The target is a transcriptional regulator from Pantoea, possibly a single domain of it: MYRVTENHERIIDALAGYTQVANPDEISSGKRRYHLTKDNVRRVMFILDGDFLLKLKGENKVLNILSAPFVVGVTPALDEPPVYLERVDYGKVSFIDYDVFWRLVFEKDLFNDAMSILSGQYSDLMNYIQLPKSNSYDEVISLI

The starting design is a 78-residue minibinder: RLTSEEMREDLEEIAEKFAKFVGKDPDDFSDFVDIGVEAYEEGLSSKEMLKKFKDYGPELDSDEEMLVGILIAYINSV

This is the structural model for those sequences.
């Protein structure tokens, strides 16, 4: 389903110079799983190429398939979302610290793009895991 | 390093843009700006800031929770 691809692309293009691309040696060694927290630093992930499975931690359950260009982990949740990404085949990703992401969003006037991405991710979760759409944001995020 | 007034200006802008996006009046969120400025002035950690917001309104609606998360992220980033 085509949702807010242009919002994702604008953010990725605007913030490309502030990201760290995943180490190619890790990809060639078979690394397939990417978490939204590393070394106690929460991060936003940019899918630059390829397809990734969005999976629920601990259940090996696929919630969605995310294709480049895509921005993951923007949710201003109180806790880290209980999800990770798994590379389907070939893929390219980059990362930016979560707090730096939000600062740059305001500095570069990308707030509406980031909010549109959030709205799309909330709607997708309701559709795929069949939660009531009237549930509070906290209830939805805590179930991921 | 932002002064308290500079931080207030930034948080007010965030709240205004957020309110416009969700179709609400910026004044609906003015208390959260005040709380955010106070948290910044006190040098609170993310957990302490969240507690300060939750003490104001322990049953925040989804829009309020989203804004609080954005305000905390911004404060931490500067």
């Amino acid at each position: 389903m085509y949702r807010v691809t242009e919002n994702h692309e604008r953010i990725i293009d605007a913030l490309a110079g502030y990201t760290q691309v995943a180490n190619p040696d890790e990809i060639s060694s078979g690394k397939r799983r990417y978490h939204l927290t590393k070394d106690n630093v929460r991060r936003v992930m940019f899918i630059l190429d390829g397809d990734f499975l969005l999976k629920l931690k601990g259940e090996n359950k696929v919630l969605n398939i995310l294709s480049a260009p895509f921005v993951v982990g923007v949710t201003p949740a109180l806790d880290e979302p209980p999800v990770y990404l798994e590379r389907v085949d070939y893929g390219k990703v980059s990362f930016i610290d979560y707090d730096v992401f939000w600062r740059l969003v305001f500095e570069k006037d990308l707030f509406n793009d980031a909010m549109s991405i959030l709205s799309g991710q909330y709607s997708d979760l309701m559709n795929y895991i069949q939660l009531p759409k009237s549930n509070s944001y906290d209830e939805v995020i805590s179930l991921i | 390093r932002l002064t308290s007034e500079e931080m207030r200006e930034d948080l007010e802008e965030i709240a205004e843009k957020f309110a416009k996006f969700v179709g609400k009046d910026p004044d609906d969120f003015s208390d959260f700006v005040d709380i955010g400025v106070e948290a910044y002035e006190e040098g609170l950690s993310s957990k302490e800031m969240l507690k300060k917001f939750k003490d104001y309104g322990p049953e925040l609606d989804s829009d309020e929770e989203m804004l609080v998360g954005i305000l905390i992220a911004y404060i931490n980033s500067v």

The site combines a target loop (P76, A77, L78) with a helical surface carrying aromatic Y98, W102, F106 and F111, nonpolar M115, and charged D99 and R103. The binder meets it mainly through helices 1 and 4. All structures and outcomes here are computed, not measured. Each variant changes the binder and is compared with the template, the best design so far.

Binder F18 rests on target F111 and M115, while S62 has no steady contact. Does the F18Y, S62Y version improve on the template?

Prediction: No, binding is on a par. Y18 keeps both contacts and Y62 finds none, so the extra hydroxyl at 18 seems merely tolerated.

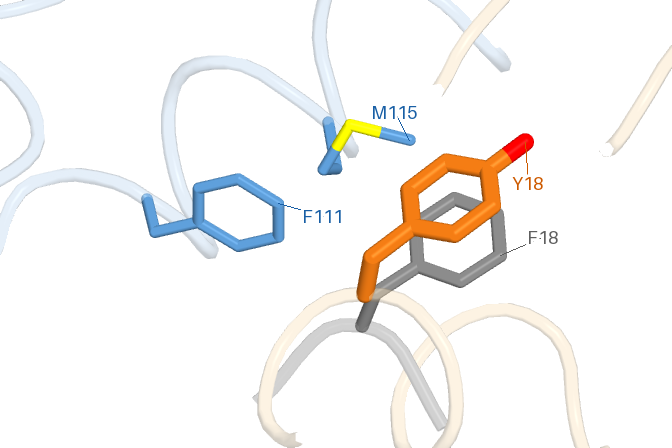
F18Y beside target F111 and M115, with the old side chain gray, the new one orange and target residues blue. Each close-up shows one of several predicted models, with close polar atoms joined by dashes; the discussion ignores those that don't recur across predictions.

Binder K17 forms a salt bridge with target D109 and touches F111, while Y74 lies against R103 and F106. What do K17N and Y74E do to engagement?

Prediction: Probably much weaker engagement. The variant cannot be placed reliably. Losing a charge pair and an aromatic contact together may explain this.

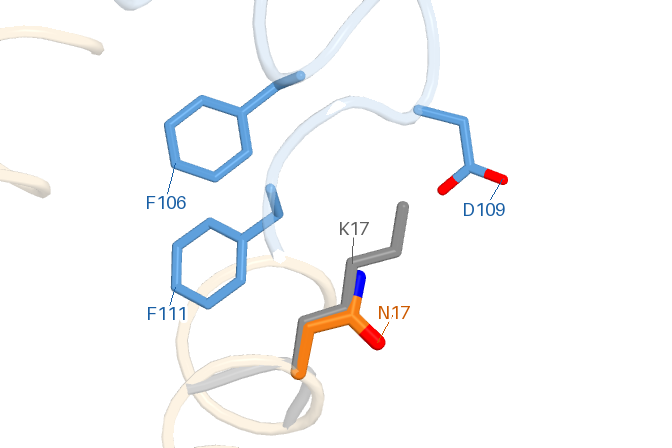
K17N overlaid on the earlier pose, near target F106, D109 and F111.

In helix 3, binder S46 has no steady partner and L50 touches target L78. What verdict would you give S46R with L50M?

Prediction: Very favourable; binding goes up sharply. R46 forms a salt bridge with target D99, and M50 keeps the L78 contact. Binder N76 also gains a hydrogen bond to D99. Pairing that acid with a long, positive side chain is a plausible cause. Both changes enter the template.

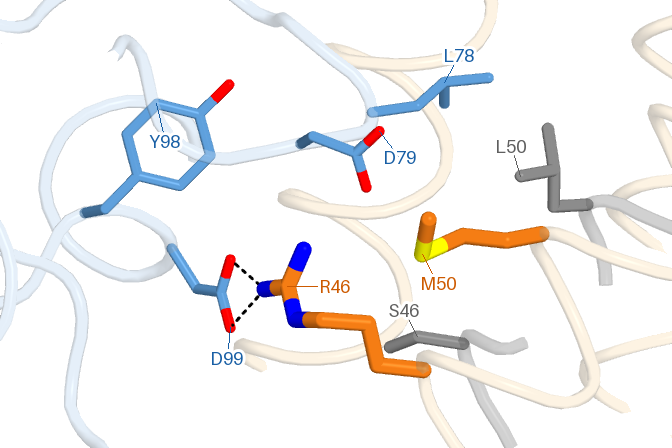
S46R and L50M with target L78, Y98 and D99.

Binder K17 contacts target D109 and F111, and G69 only grazes P76 and Y98. Is the K17L, G69S variant predicted to bind more strongly?

Prediction: Yes, it appears to. L17 trades the salt bridge for nonpolar contact with target F106 and F111. S69 nestles against P76 and A77, hydrogen bonding to Y98 and the A77 backbone. Either change could account for the gain, and both are carried forward.

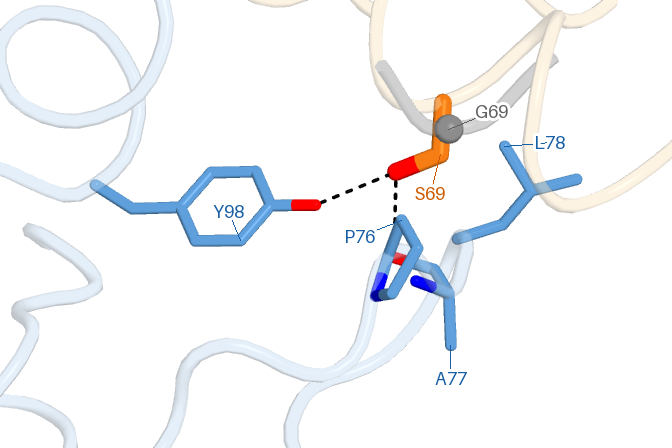
G69S with target P76, A77, L78 and Y98.

Binder M50 now only brushes target L78, and S62 has no steady contact. Any benefit from M50L and S62K?

Prediction: No benefit, no harm. L50 rests on L78 and K62 skims target Y122. Leucine and methionine seem interchangeable at 50.

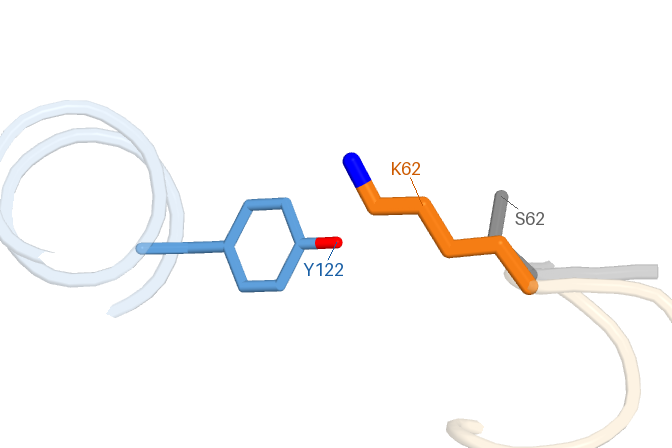
S62K near target Y122.

Neither S30, in binder helix 2, nor S62 steadily touches the target. Does the S30K, S62K version bind better?

Prediction: No, binding is comparable. K30 makes no steady contact and K62 only grazes target Y122 and D138, suggesting that both lie outside the core interface.

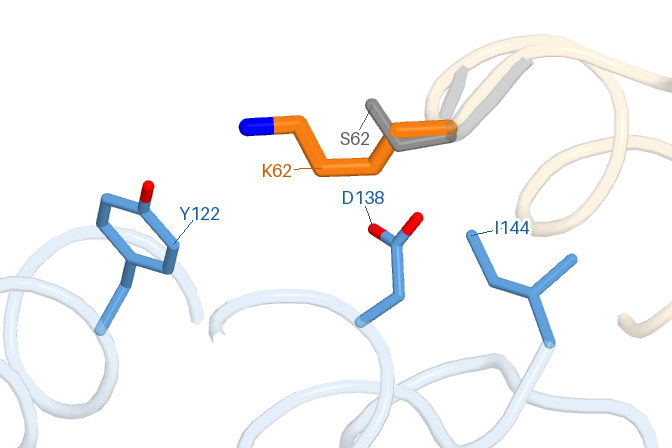
S62K near target Y122 and D138, with the old binder overlaid on the new pose.

In helix 4, binder M66 touches target P76, and A73 sits against Y98, D99 and W102. What follows from M66H and A73Q?

Prediction: Probably much weaker engagement. No dependable pose emerges. Glutamine may crowd the space that alanine fits, and histidine is a more polar partner for proline.

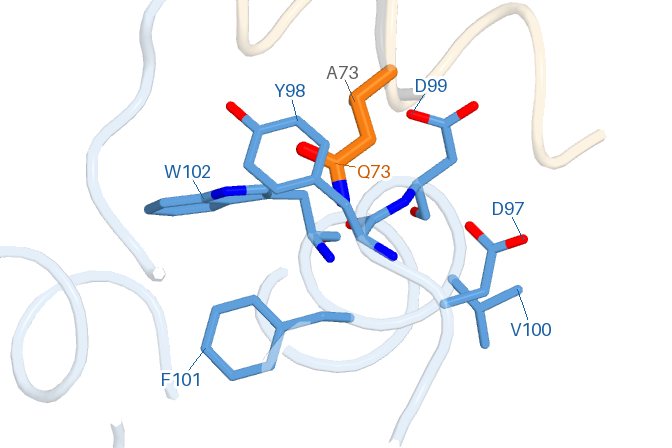
A73Q overlaid on the earlier pose, near target Y98, D99 and W102.

Binder A73 lies against target Y98, D99 and W102, and N76 hydrogen bonds to D99. How would you judge A73H with N76L?

Prediction: Very unfavourable; binding falls steeply. The placement becomes uncertain. Leucine's side chain cannot supply the hydrogen bond, and a ring at 73 may be too bulky.

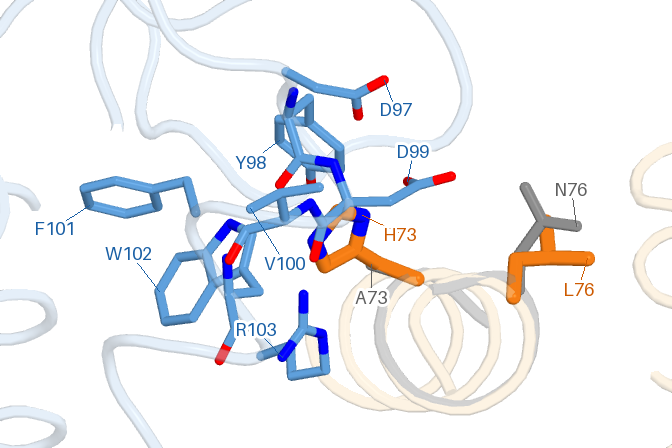
A73H and N76L overlaid on the earlier pose, near target Y98, D99, W102 and R103.

Binder R46 pairs with target D99, and M50 brushes L78. Is the R46A, M50L variant expected to bind more strongly?

Prediction: No, it appears far weaker. A46 loses the salt bridge, while L50 touches L78. Since M50L was harmless alongside S62K, the missing arginine is the likely cause.

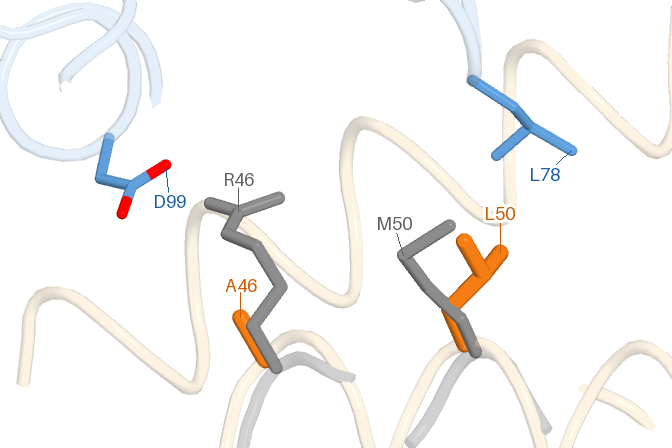
R46A and M50L with target L78 and D99.

Binder F21 touches target M115 and S116, S69 bonds to A77 and Y98, and I70 meets P76, W102 and F111. Any benefit from F21I, S69N and I70M?

Prediction: None; they are a major liability. The model finds no trustworthy arrangement. Reshaping three contacting side chains may spoil the fit, but their effects cannot be separated.

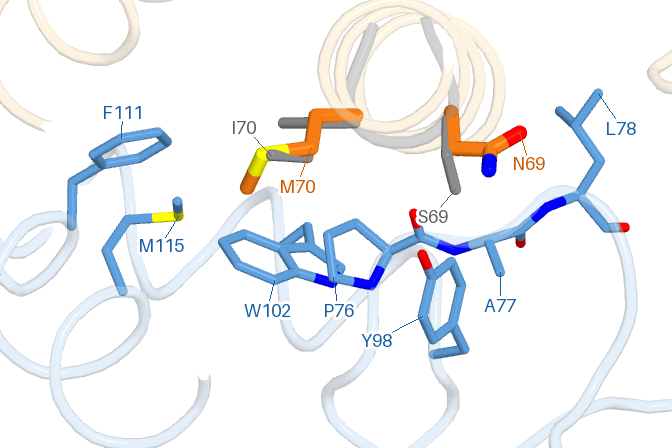
S69N and I70M overlaid on the earlier pose, near target P76, A77, Y98 and W102.

Binder F21 rests on target M115 and S116, and Y74 on R103 and F106. Does the F21Y, Y74H version improve binding?

Prediction: No, it is on a par. Y21 adds hydrogen bonds to target S119 and the M115 backbone, while H74 keeps both partners. Retaining rings may preserve the fit, and the new bonds bring no net gain.

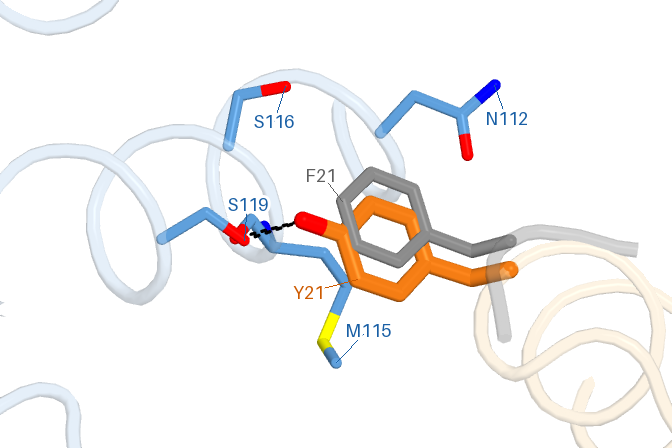
F21Y with target M115, S116 and S119.

Binder D10 touches target F106, and E65 touches L78. What do D10T and E65L mean for engagement?

Prediction: Probably no change. T10 still meets F106, while L65 only skims P76 and L78. Neither negative charge seems essential.

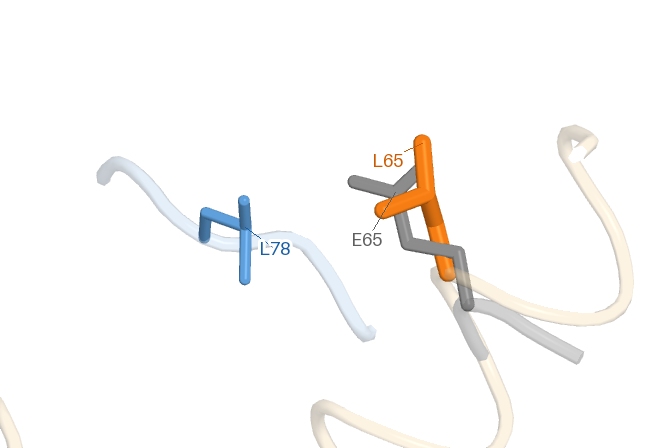
E65L beside target L78.

Binder I70 contacts target P76, W102 and F111, and A73 contacts Y98, D99 and W102. What is your verdict on I70A with A73L?

Prediction: Very unfavourable; binding drops sharply. No reliable pose is found. Moving bulk one turn along the helix may leave a hollow at 70 and a clash at 73.

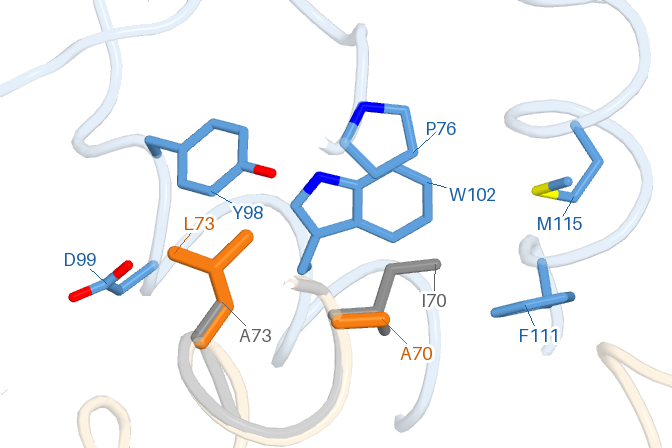
I70A and A73L overlaid on the earlier pose, near target P76, Y98 and W102.

Binder I14 rests on target F106, and A73 on Y98, D99 and W102. Should the I14T, A73L variant bind more strongly?

Prediction: No, it appears far weaker. The binder shifts, bringing T14 to target F111 and L73 to W102 and F106. Binder D10, E13 and L17 all lose F106. Leucine may push the binder out of register, though the more polar threonine could contribute.

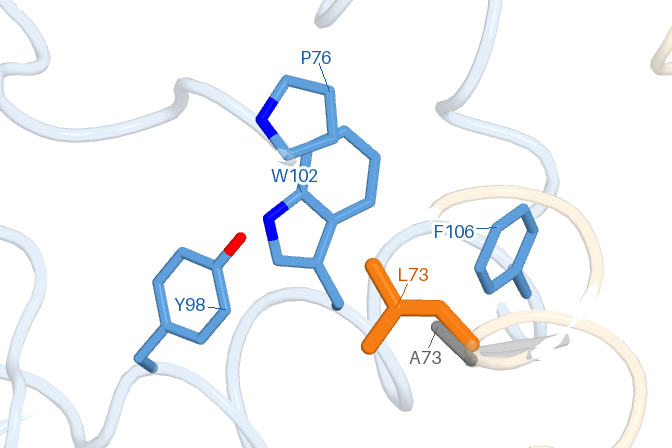
A73L near target Y98, W102 and F106, with the old binder overlaid on the new pose.

Binder E13 touches target F106, F18 touches F111 and M115, and loop residue L60 has no steady contact. Any benefit from E13K, F18V and L60F?

Prediction: Yes, a clear benefit. K13 keeps F106, V18 keeps only F111, and F60 reaches target L78. Binder E65 also gains contact with A77. Better coverage of the target loop may be responsible, though no change is tested alone. All three join the template.

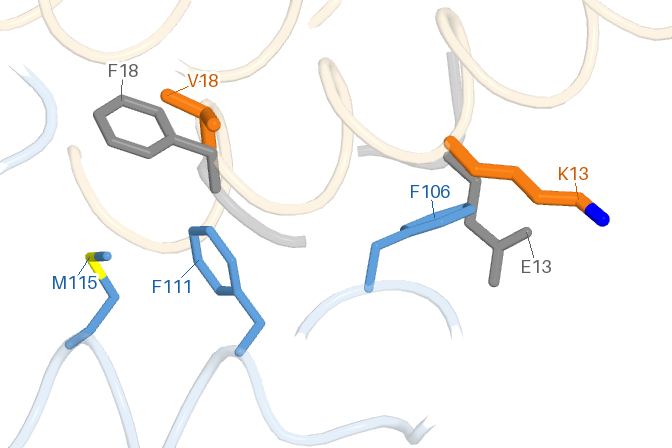
E13K and F18V with target F106, F111 and M115.

Binder L17 spans target F106 and F111, and S69 hydrogen bonds to Y98 and the A77 backbone. Does the L17E, S69W version bind better?

Prediction: No, binding declines greatly. E17 loses F106. W69 keeps the A77 bond but loses the one to Y98, and binder F60 leaves target L78. Crowding at the loop and an acid beside aromatic rings could both hurt.

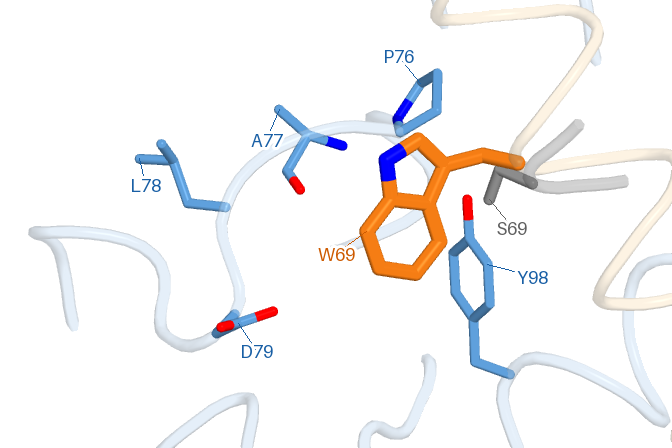
S69W with target P76, A77, L78 and Y98.

Binder S62 grazes target Y137 and D138, S69 bonds to A77 and Y98, and Y74 meets R103 and F106. What follows from S62F, S69Y and Y74Q?

Prediction: Probably much weaker engagement. The pose is uncertain. Position 62 has tolerated a ring before, so suspicion falls on added bulk at 69 or the ring lost at 74.

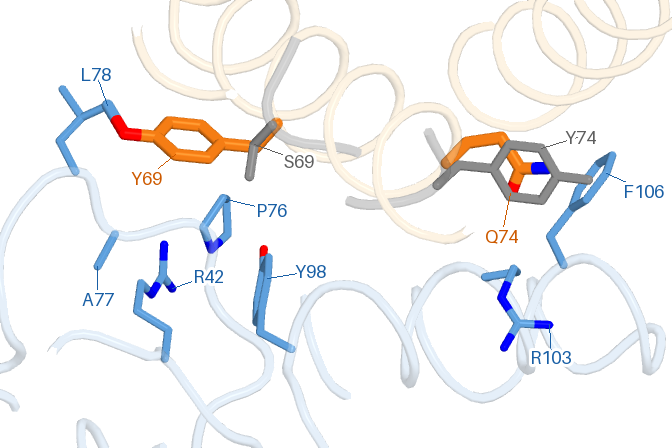
S69Y and Y74Q with target P76, A77, Y98, R103 and F106.

Binder L17 touches target F106 and F111, and M66 touches P76 and M115. How would you rate L17V with M66L?

Prediction: Unfavourable; binding goes down. V17 retains only F111, and L66 keeps P76 but exchanges M115 for L118. Binder E65 loses its hydrogen bond to the target L78 backbone. The shorter side chains may lack the necessary reach.

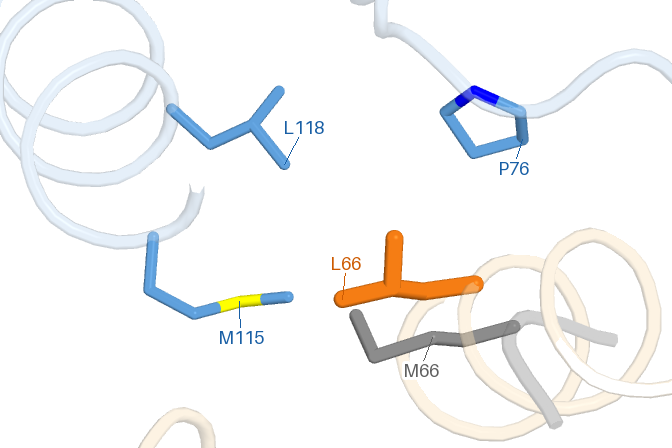
M66L with target P76, M115 and L118.

Binder F21 contacts target F111 and M115, M50 brushes L78, and A73 meets Y98 and D99. Is the F21Y, M50H, A73I variant predicted to bind more strongly?

Prediction: No, it appears far weaker, with no dependable placement. F21Y was tolerated earlier, whereas every variant enlarging 73 fares badly. That points to A73I, although M50H may contribute.

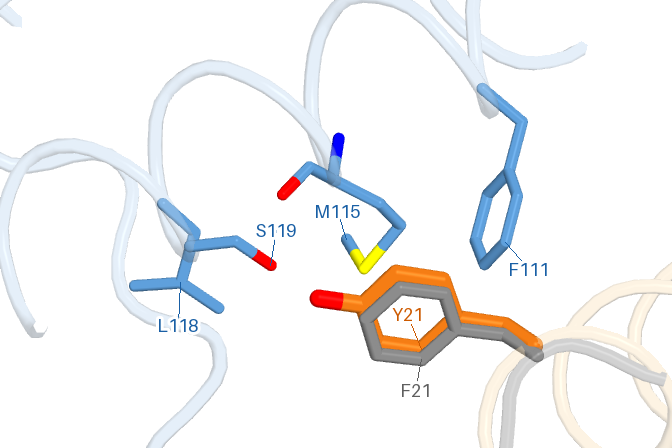
F21Y overlaid on the earlier pose, near target F111, M115 and S119.

The best design carries E13K, K17L, F18V, S46R, L50M, L60F and G69S, and is confidently modelled and predicted to bind far better than the start: RLTSEEMREDLEKIAELVAKFVGKDPDDFSDFVDIGVEAYEEGLSRKEMMKKFKDYGPEFDSDEEMLVSILIAYINSV

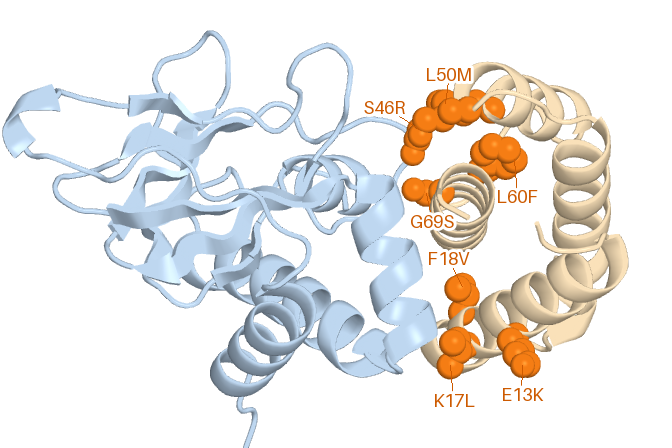
The final complex, with the target pale blue, the binder pale orange and changed side chains as orange spheres.

The predictions favor a binder that engages target D99, with arginine at 46 as the best-supported feature and N76 adding a hydrogen bond. They favor nonpolar cover for target F106, F111 and M115, supplied by binder I14, L17, V18, F21 and M66. At the target loop, binder S69 offers a small hydrogen-bonding side chain, F60 covers L78, and I70 bridges P76 and W102. A ring at 74, tyrosine or histidine, suits target R103 and F106. Binder positions 30 and 62 appear permissive.

The predictions disfavor removing R46, enlarging A73 or S69, and shortening L17 or making it acidic. Because the changes always come in groups, these preferences remain inferences.